# Fitting a minibinder to a DUF1870 family protein

The starting design is a helical minibinder of 92 residues, set against a DUF1870 family protein from Pasteurellaceae.

Target sequence: MTGLELKLARELLGLSQYEAAEHIGKVHQRSWAFWEAGRTPVKADVAEFMRKLIHHRHEVIKQFSNSKAAGDSQKVVIVYYNTPEHCQSFLDWKFSQSLARTLAIDFGAVLVDFDKKSFDEFCKGFNLKDTPATRSEWAVYQNSAKENG

Starting design: MDEKLKNFLRDRLRDYLDGKLDEKISKRKALRVPRHALKEAGKDKEARRKVRKEALKEAKEVLRELEKEMDSEEAREAKRRYKEIKKEIRAL

Structure prediction before any mutation:
């Protein structure tokens, strides 16, 4: 992995050099900046982690694209997180935003802002546990209210 | 059922009837909606009958909407799935 490839991957995820150094590299920002500039080689473990993360992002987008038929009018609804509070980590939060940005802008997915109170009411009403699948169903439910007559 | 719940039901029925998603999973998700409404209705016979009637109406309307854009094979499968979920809604 070149310094330029590391830079482009970081920017794709919406991370500052400071944030990437902290949450991916576990290094000072200056060390990360040297990797991107090509002054020092990218650490092998950092390069491997970043490649896997970008590959996973690509696979999710590819599956989303492949599952949609040409002329399919049914919209896919995705949860959007404005803060990291309800995400498993800072990095998971930024990854989810990066993915949501592409799916909405490039593939027409509808975004629904996560609301903890509304989500908890949904789970209670339908007797569902907090899982990724439940959050997706909640988002569909929230989007259904927008078509309310 | 209120309009929000009806809209949610219609969305789940489209996923089930269009045949593009797993049949068992999409059927379960669609049935969850009238089951929720029946739980709220409790033992009130009139309210329960209204829920089933409304759910059947929504399923029929969604089928008709989807058939406008389907070929004969797709329409045959959608009708088969409609008959199956109609039976299950009546059994709720």
């Amino acid at each position: 992995m070149t310094g330029l490839e590391l830079k482009l991957a970081r920017e794709l995820l919406g991370l500052s050099q400071y944030e990437a150094a902290e949450h991916i590299g576990k290094v000072h920002q200056r060390s990360w900046a040297f990797w991107e500039a090509g002054r020092t080689p990218v650490k092998a473990d950092v390069a491997e982690f970043m490649r896997k993360l970008i590959h996973h992002r690509h696979e999710v987008i590819k599956q989303f694209s492949n599952s949609k038929a040409a002329g399919d009018s049914q919209k896919v609804v995705i949860v959007y997180y404005n803060t990291p509070e309800h995400c498993q980590s800072f990095l998971d939060w930024k990854f989810s935003q990066s993915l949501a940005r592409t799916l909405a802008i490039d593939f027409g997915a509808v975004l629904v802002d996560f609301d903890k109170k509304s989500f908890d009411e949904f789970c209670k009403g339908f007797n569902l546990k907090d899982t990724p699948a439940t959050r997706s169903e909640w988002a569909v439910y929230q989007n259904s209210a927008k078509e309310n007559g | 059922m209120d309009e929000k719940l009806k809209n949610f039901l219609r969305d789940r029925l489209r996923d089930y009837l269009d045949g593009k998603l797993d049949e068992k999973i999409s059927k379960r998700k669609a049935l969850r909606v009238p089951r929720h409404a029946l739980k709220e209705a409790g033992k009130d016979k009139e309210a329960r009958r209204k829920v089933r009637k409304e759910a059947l109406k929504e399923a029929k309307e969604v089928l008709r909407e989807l058939e406008k854009e389907m070929d004969s094979e797709e329409a045959r499968e959608a009708k088969r799935r409609y008959k199956e979920i109609k039976k299950e809604i009546r059994a709720l």

Binder helix 1 lies along the target helix bearing E137, V140, Y141 and S144, and reaches target loop residue Q74. Binder helix 2 meets the target at G125, F126, L128 and E137. All structures and outcomes here are computed, not measured. Each trial mutates the running best, initially the starting design.

## Helix 1 and its neighbours

Problem: Is K4H/P34V predicted to give better affinity than the starting design has?

Solution: Yes, far better, and it becomes the running best. Binder K4 packed on target Y141 and A145 and hydrogen-bonded to Q142. H4 instead bonds to the backbone of target Y141 and A145 and adds packing on S144. Binder V34 makes no steady target contact, but removing a proline may stabilise helix 2. Either mutation could account for the gain.

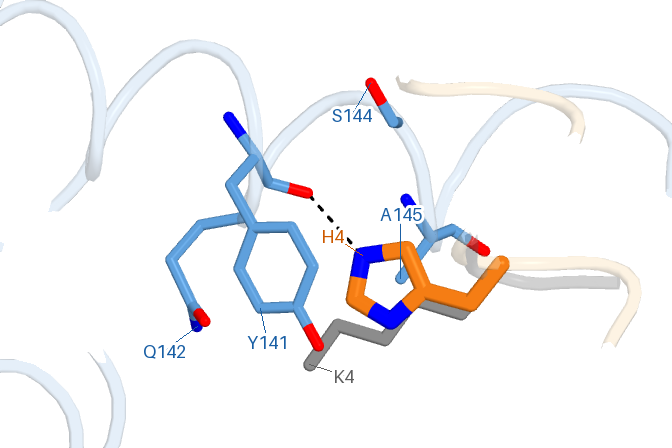
K4H beside target Y141, Q142, S144 and A145, with the old side chain gray, the new one orange and target residues blue. The close-ups each come from a single predicted structure, whose polar contacts are dashed; the text counts only contacts that most of the models share.

Problem: What is the verdict on E3D/L5W for predicted binding: a help, a hindrance or neither?

Solution: A large hindrance, so it is dropped. Binder E3 had no steady contact, and L5 only grazed target F126 and Y141. The variant cannot be placed reliably on the target. Tryptophan may crowd this edge, or aspartate may weaken the helix.

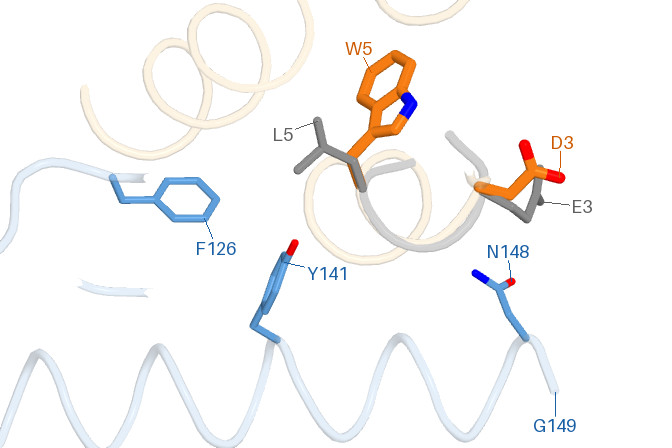
E3D/L5W with target F126, Y141, N148 and G149.

Problem: Briefly, what does D11T do to predicted binding?

Solution: It improves it, giving a new running best. Binder D11 hydrogen-bonded to target S144 but sat near the like charge of E147. Neutral T11 gives up that bond, while its backbone bonds to target Q74. Binder R12 and R14 gain packing on target V140 and Q74, respectively. Relief of charge repulsion is a plausible cause.

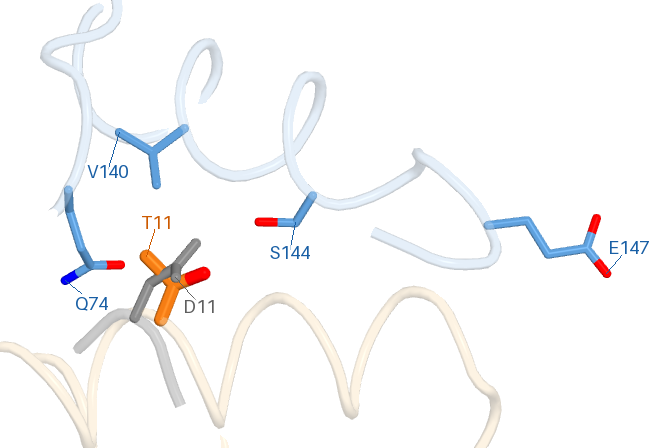
D11T with target Q74, V140, S144 and E147.

## Where helices 1 and 2 meet the target

Problem: Is D15L/R32H expected to let the binder engage the target more strongly?

Solution: No, far less strongly, and it is discarded. Binder D15 hydrogen-bonded to target Q74, which a leucine side chain cannot do, and binder R32 packed on target L128. No dependable pose emerges, and this trial alone cannot divide the blame.

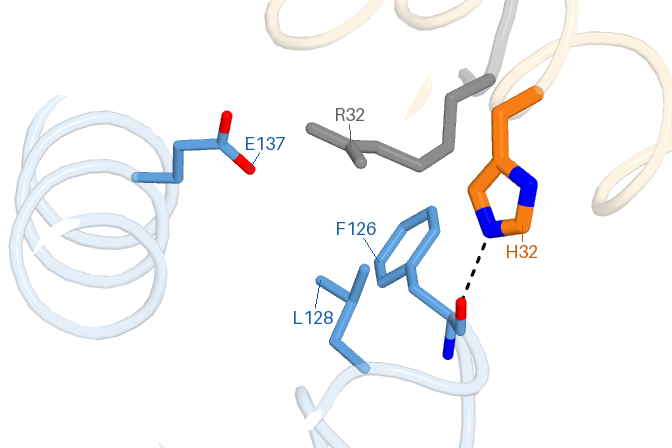
R32H with target F126, L128 and E137.

Problem: How should K29H rank against the running best in predicted binding?

Solution: Below it, so K29 stays. This helix 2 lysine formed a salt bridge with target E137, which H29 hardly reaches. Histidine is shorter and mostly uncharged, so the lost ion pair probably explains the drop, despite new packing of binder T11 on target V140.

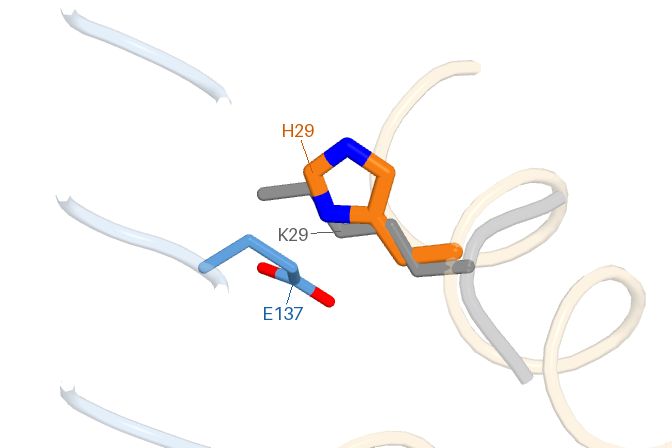
K29H with target E137.

Problem: Predict the effect of F8E/R14Y on complex formation.

Solution: It is predicted to be strongly disfavoured, and the pair is rejected. Binder F8 nestled among target F122, F126, E137, V140 and Y141, while R14 rested on Q74. The variant has no reliable pose. Burying glutamate in a largely hydrophobic patch is probably costly, though R14Y may contribute.

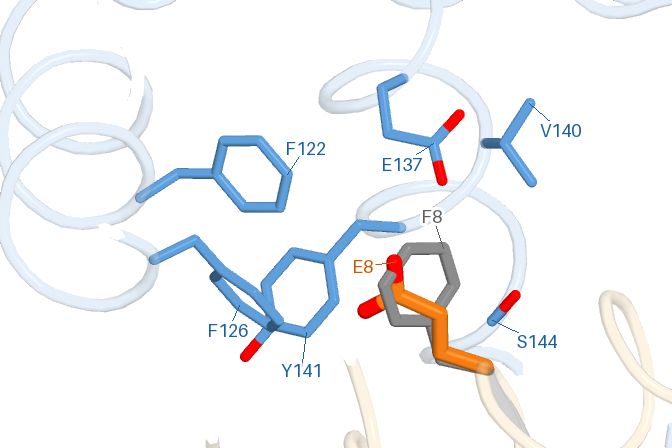
F8E, laid onto the earlier design's pose, with target F122, F126, E137, V140, Y141 and S144.

## The face of helix 1 and the outer helices

Problem: Does H4Q/T11L give better predicted affinity than the running best?

Solution: No, poorer, and it is set aside. Binder Q4 keeps histidine's packing and its bond to the target Y141 backbone, but loses the bond to A145. Binder L11 loses the backbone bond to target Q74 and only brushes Q74 and V140. Binder F8, R12 and K20 also shed packing, suggesting a looser fit that either mutation could cause.

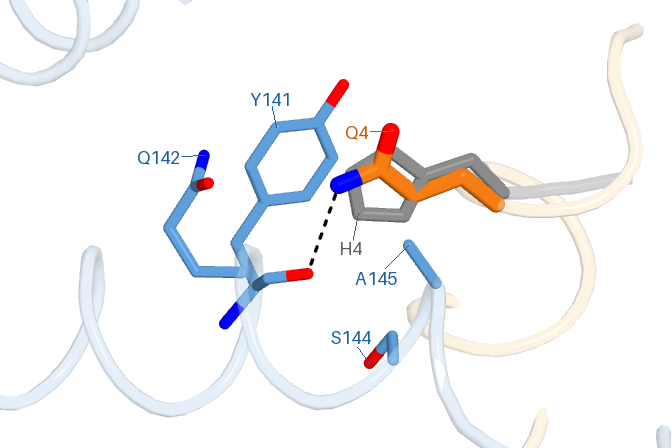
H4Q with target Y141, Q142, S144 and A145.

Problem: Is K79R predicted to be a help, a hindrance or neither?

Solution: Neither, really, and the running best stands. Binder position 79 lies in helix 4, where neither residue has steady contact with the target. The swap also preserves the charge.

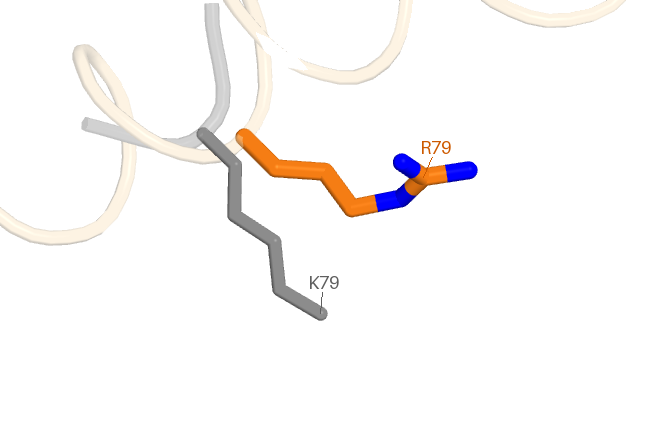
K79R, with no target residue close enough to draw.

Problem: In brief, how does H4K/R14E affect predicted binding?

Solution: It impairs it and is not kept. Binder K4 regains its hydrogen bond to target Q142 but loses histidine's backbone bonds to Y141 and A145. Binder E14 loses the packing that arginine made on target Q74. This fits a preference for H4 without isolating it.

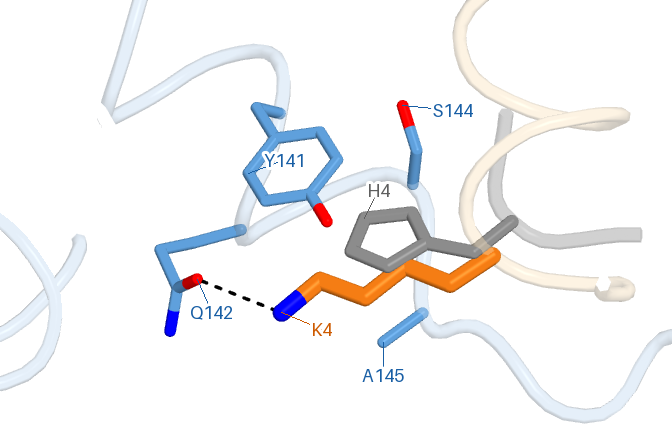
H4K with target Y141, Q142, S144 and A145.

Problem: Will T11Y/K20Y make the modelled binder engage the target more strongly?

Solution: No, much less strongly, so both are dropped. Binder T11 bonded through its backbone to target Q74, and K20, in a binder loop, packed on target G71 and bonded to its backbone. The variant finds no convincing placement. A bulky ring may fit poorly at either site.

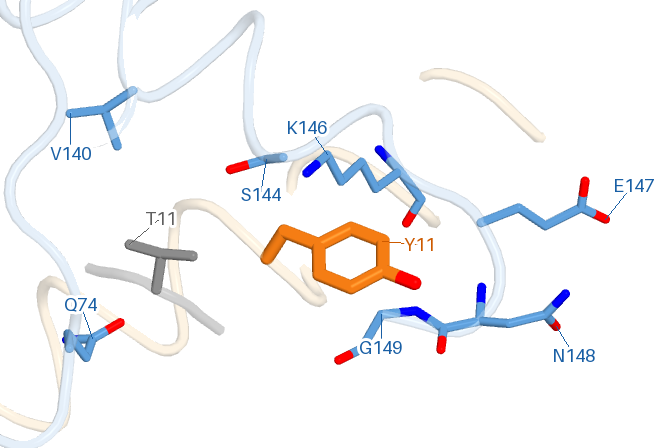
T11Y, laid onto the earlier design's pose, with target Q74, V140, S144 and E147 among the residues drawn.

## Helix 2 and the start of helix 1

Problem: Where should R32H alone rank against the running best in predicted binding?

Solution: Far below it, so R32 stays. Binder H32 still packs on target L128 and adds F126, while binder H4 and F8 lose packing on target S144 and E137, respectively. With contacts gained elsewhere too, these shifts do not readily explain so large a fall. R32H by itself could thus account for the D15L/R32H result.

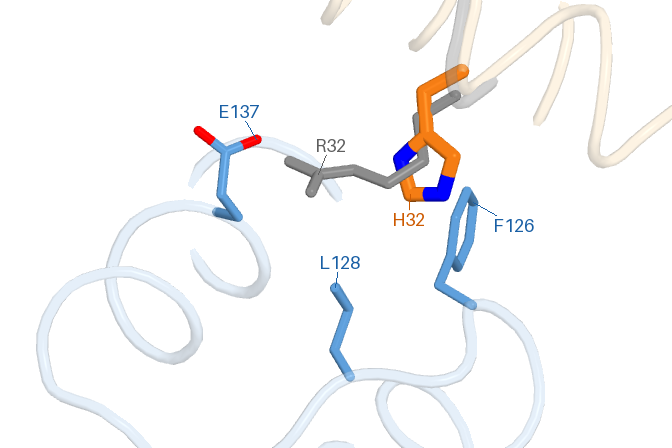
R32H with target F126, L128 and E137.

Problem: Predict how H4T/R32E affects complex formation.

Solution: It is predicted to be heavily disfavoured, and the running best is unchanged. The pose shifts. Binder T4 keeps its packing but trades histidine's backbone bonds for a bond to target N148. Binder E32 lies on target N127 instead of L128, and binder N7 loses its hold on target S144. Charge reversal at 32 may matter, but is not separated from H4T.

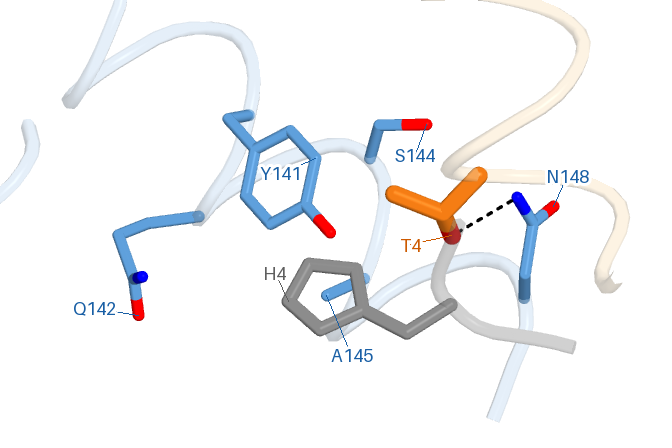
H4T with target Y141, Q142, S144, A145 and N148.

Problem: Is E3A/E67K predicted to give better affinity than the running best has?

Solution: No, about equal affinity, and it is not adopted. Neither binder position, in helices 1 and 3, steadily touches the target before or after. Binder K20 loses its bond to the target G71 backbone at no evident cost.

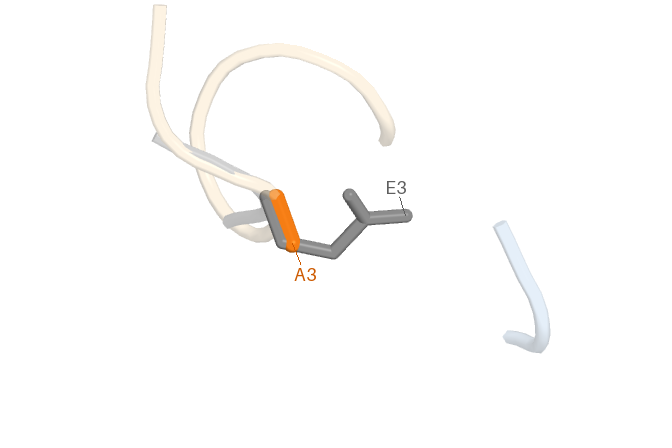
E3A, with no target residue close enough to draw.

Problem: What is the predicted verdict on L5K: help, hindrance or neither?

Solution: A hindrance, so L5 remains. The binder's leucine lightly touched target F126 and Y141, whereas lysine makes no steady contact. A modest hydrophobic side chain may help shield the edge of this aromatic patch.

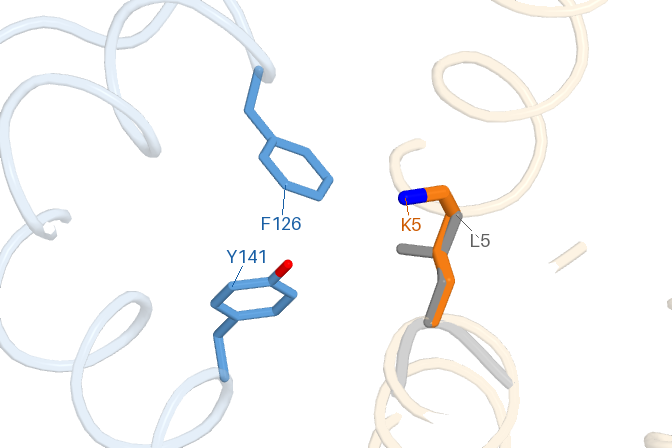
L5K with target F126 and Y141.

## Around target Q74, E137 and the aromatic patch

Problem: Briefly, what is predicted for T11S/K29R and binding?

Solution: It improves binding and becomes the running best. Binder S11 keeps the backbone bond to target Q74 and adds one from its side chain. Binder R29 preserves the salt bridge with target E137 and also packs against it. Binder R12 gains packing on target E137 as F8 loses it, while binder D18 and K20 bond to target S73 and the A70 backbone, respectively. Both mutations add contacts, so neither earns sole credit.

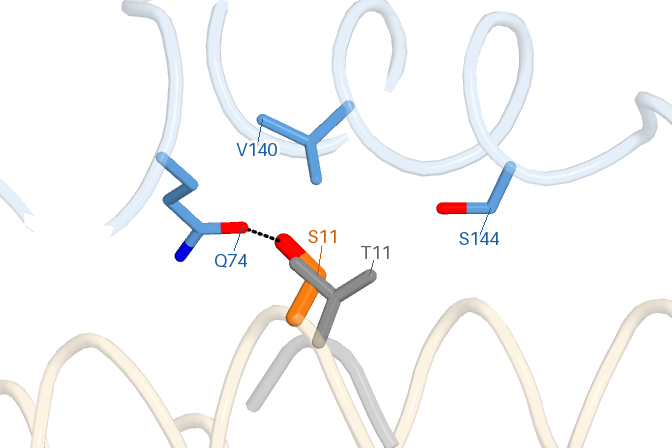
T11S with target Q74, V140 and S144.

Problem: Is R29N expected to make the binder engage the target more strongly?

Solution: No, far less strongly, and R29 is retained. The salt bridge with target E137 disappears and the binder adopts a different pose, with N29 bonding to target N127 and the F126 backbone. Together with K29H, this suggests that position 29 needs both reach and positive charge.

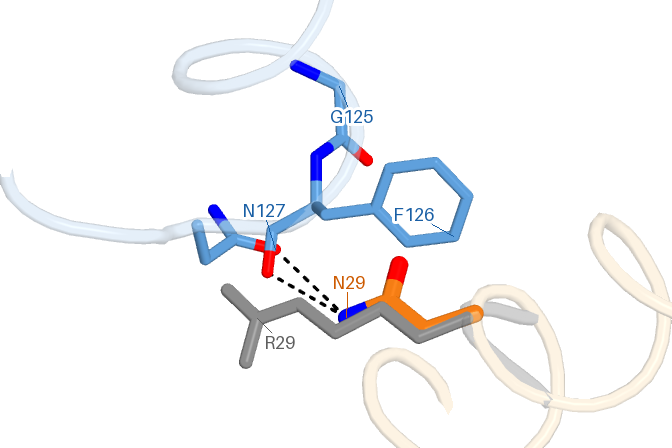
R29N with target G125, F126 and N127, the old binder laid onto the new pose.

Problem: How does F8V/K20Y rank against the running best in predicted binding?

Solution: Far below it, and it is discarded. Binder F8 packed on target F122, F126, V140 and Y141, and binder K20 held the target at A70. No trustworthy pose remains. Valine may be too small to fill the patch, but K20Y, never tried alone, could also be responsible.

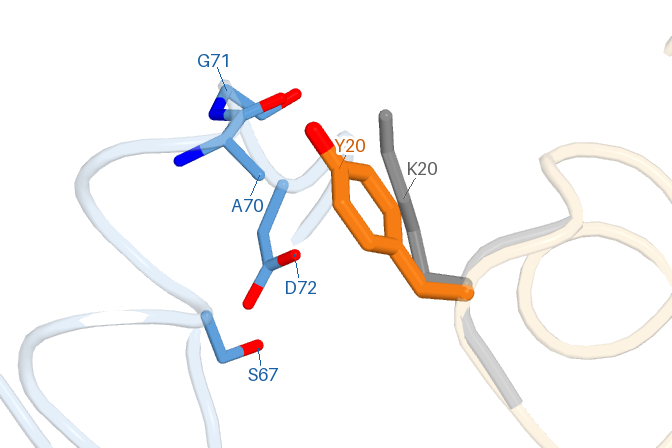
K20Y, laid onto the earlier design's pose, with target S67, A70, G71 and D72.

Problem: Predict the outcome of F8N/R12Y for complex formation.

Solution: It is predicted to be strongly disfavoured, so neither mutation is kept. Binder position 8 swaps its aromatic ring for a small polar group. Binder R12 packed on target E137 and V140 and formed a salt bridge with E137, which tyrosine cannot supply. The pose becomes uncertain, and either loss might suffice.

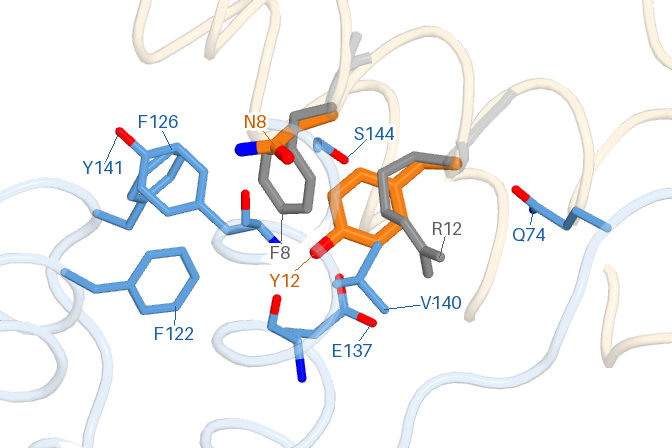
F8N/R12Y, laid onto the earlier design's pose, with target Q74, F122, F126, E137, V140, Y141 and S144.

## What this target wants

The best design overall is K4H/D11S/K29R/P34V. It is predicted to bind far better than the start, with a confidently modelled interface.

Its sequence: MDEHLKNFLRSRLRDYLDGKLDEKISKRRALRVVRHALKEAGKDKEARRKVRKEALKEAKEVLRELEKEMDSEEAREAKRRYKEIKKEIRAL

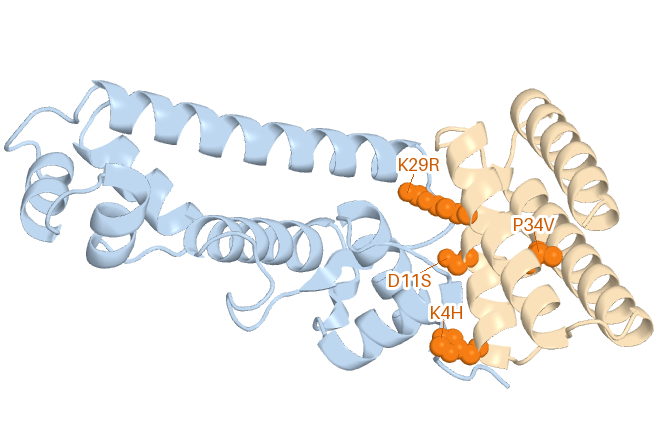
The whole final complex, with the target pale blue, the binder pale orange and side chains that differ from the start as orange spheres.

On binder helix 1, the predictions favour H4 against target Y141, S144 and A145, and F8 in the patch formed by target F122, F126, V140 and Y141, although neither position was changed alone. They also favour leucine at binder position 5 and a small, neutral hydroxyl side chain at 11, near target Q74. Binder N7 and D15 supply hydrogen bonds to target S144 and Q74, respectively.

On helix 2, they favour a long, positive side chain at 29, joining binder R12 at target E137, and arginine at 32 against target F126 and L128. Binder V34 accompanies a large gain, but its own share is unknown.

The predictions argue against an acid at binder position 11, lysine at 5, histidine at 32 and short, neutral residues at 29. Paired mutations also caution against smaller or polar residues at 8 and bulky ones at 5, 11 or 20. The changes tried on the outer helices make little predicted difference.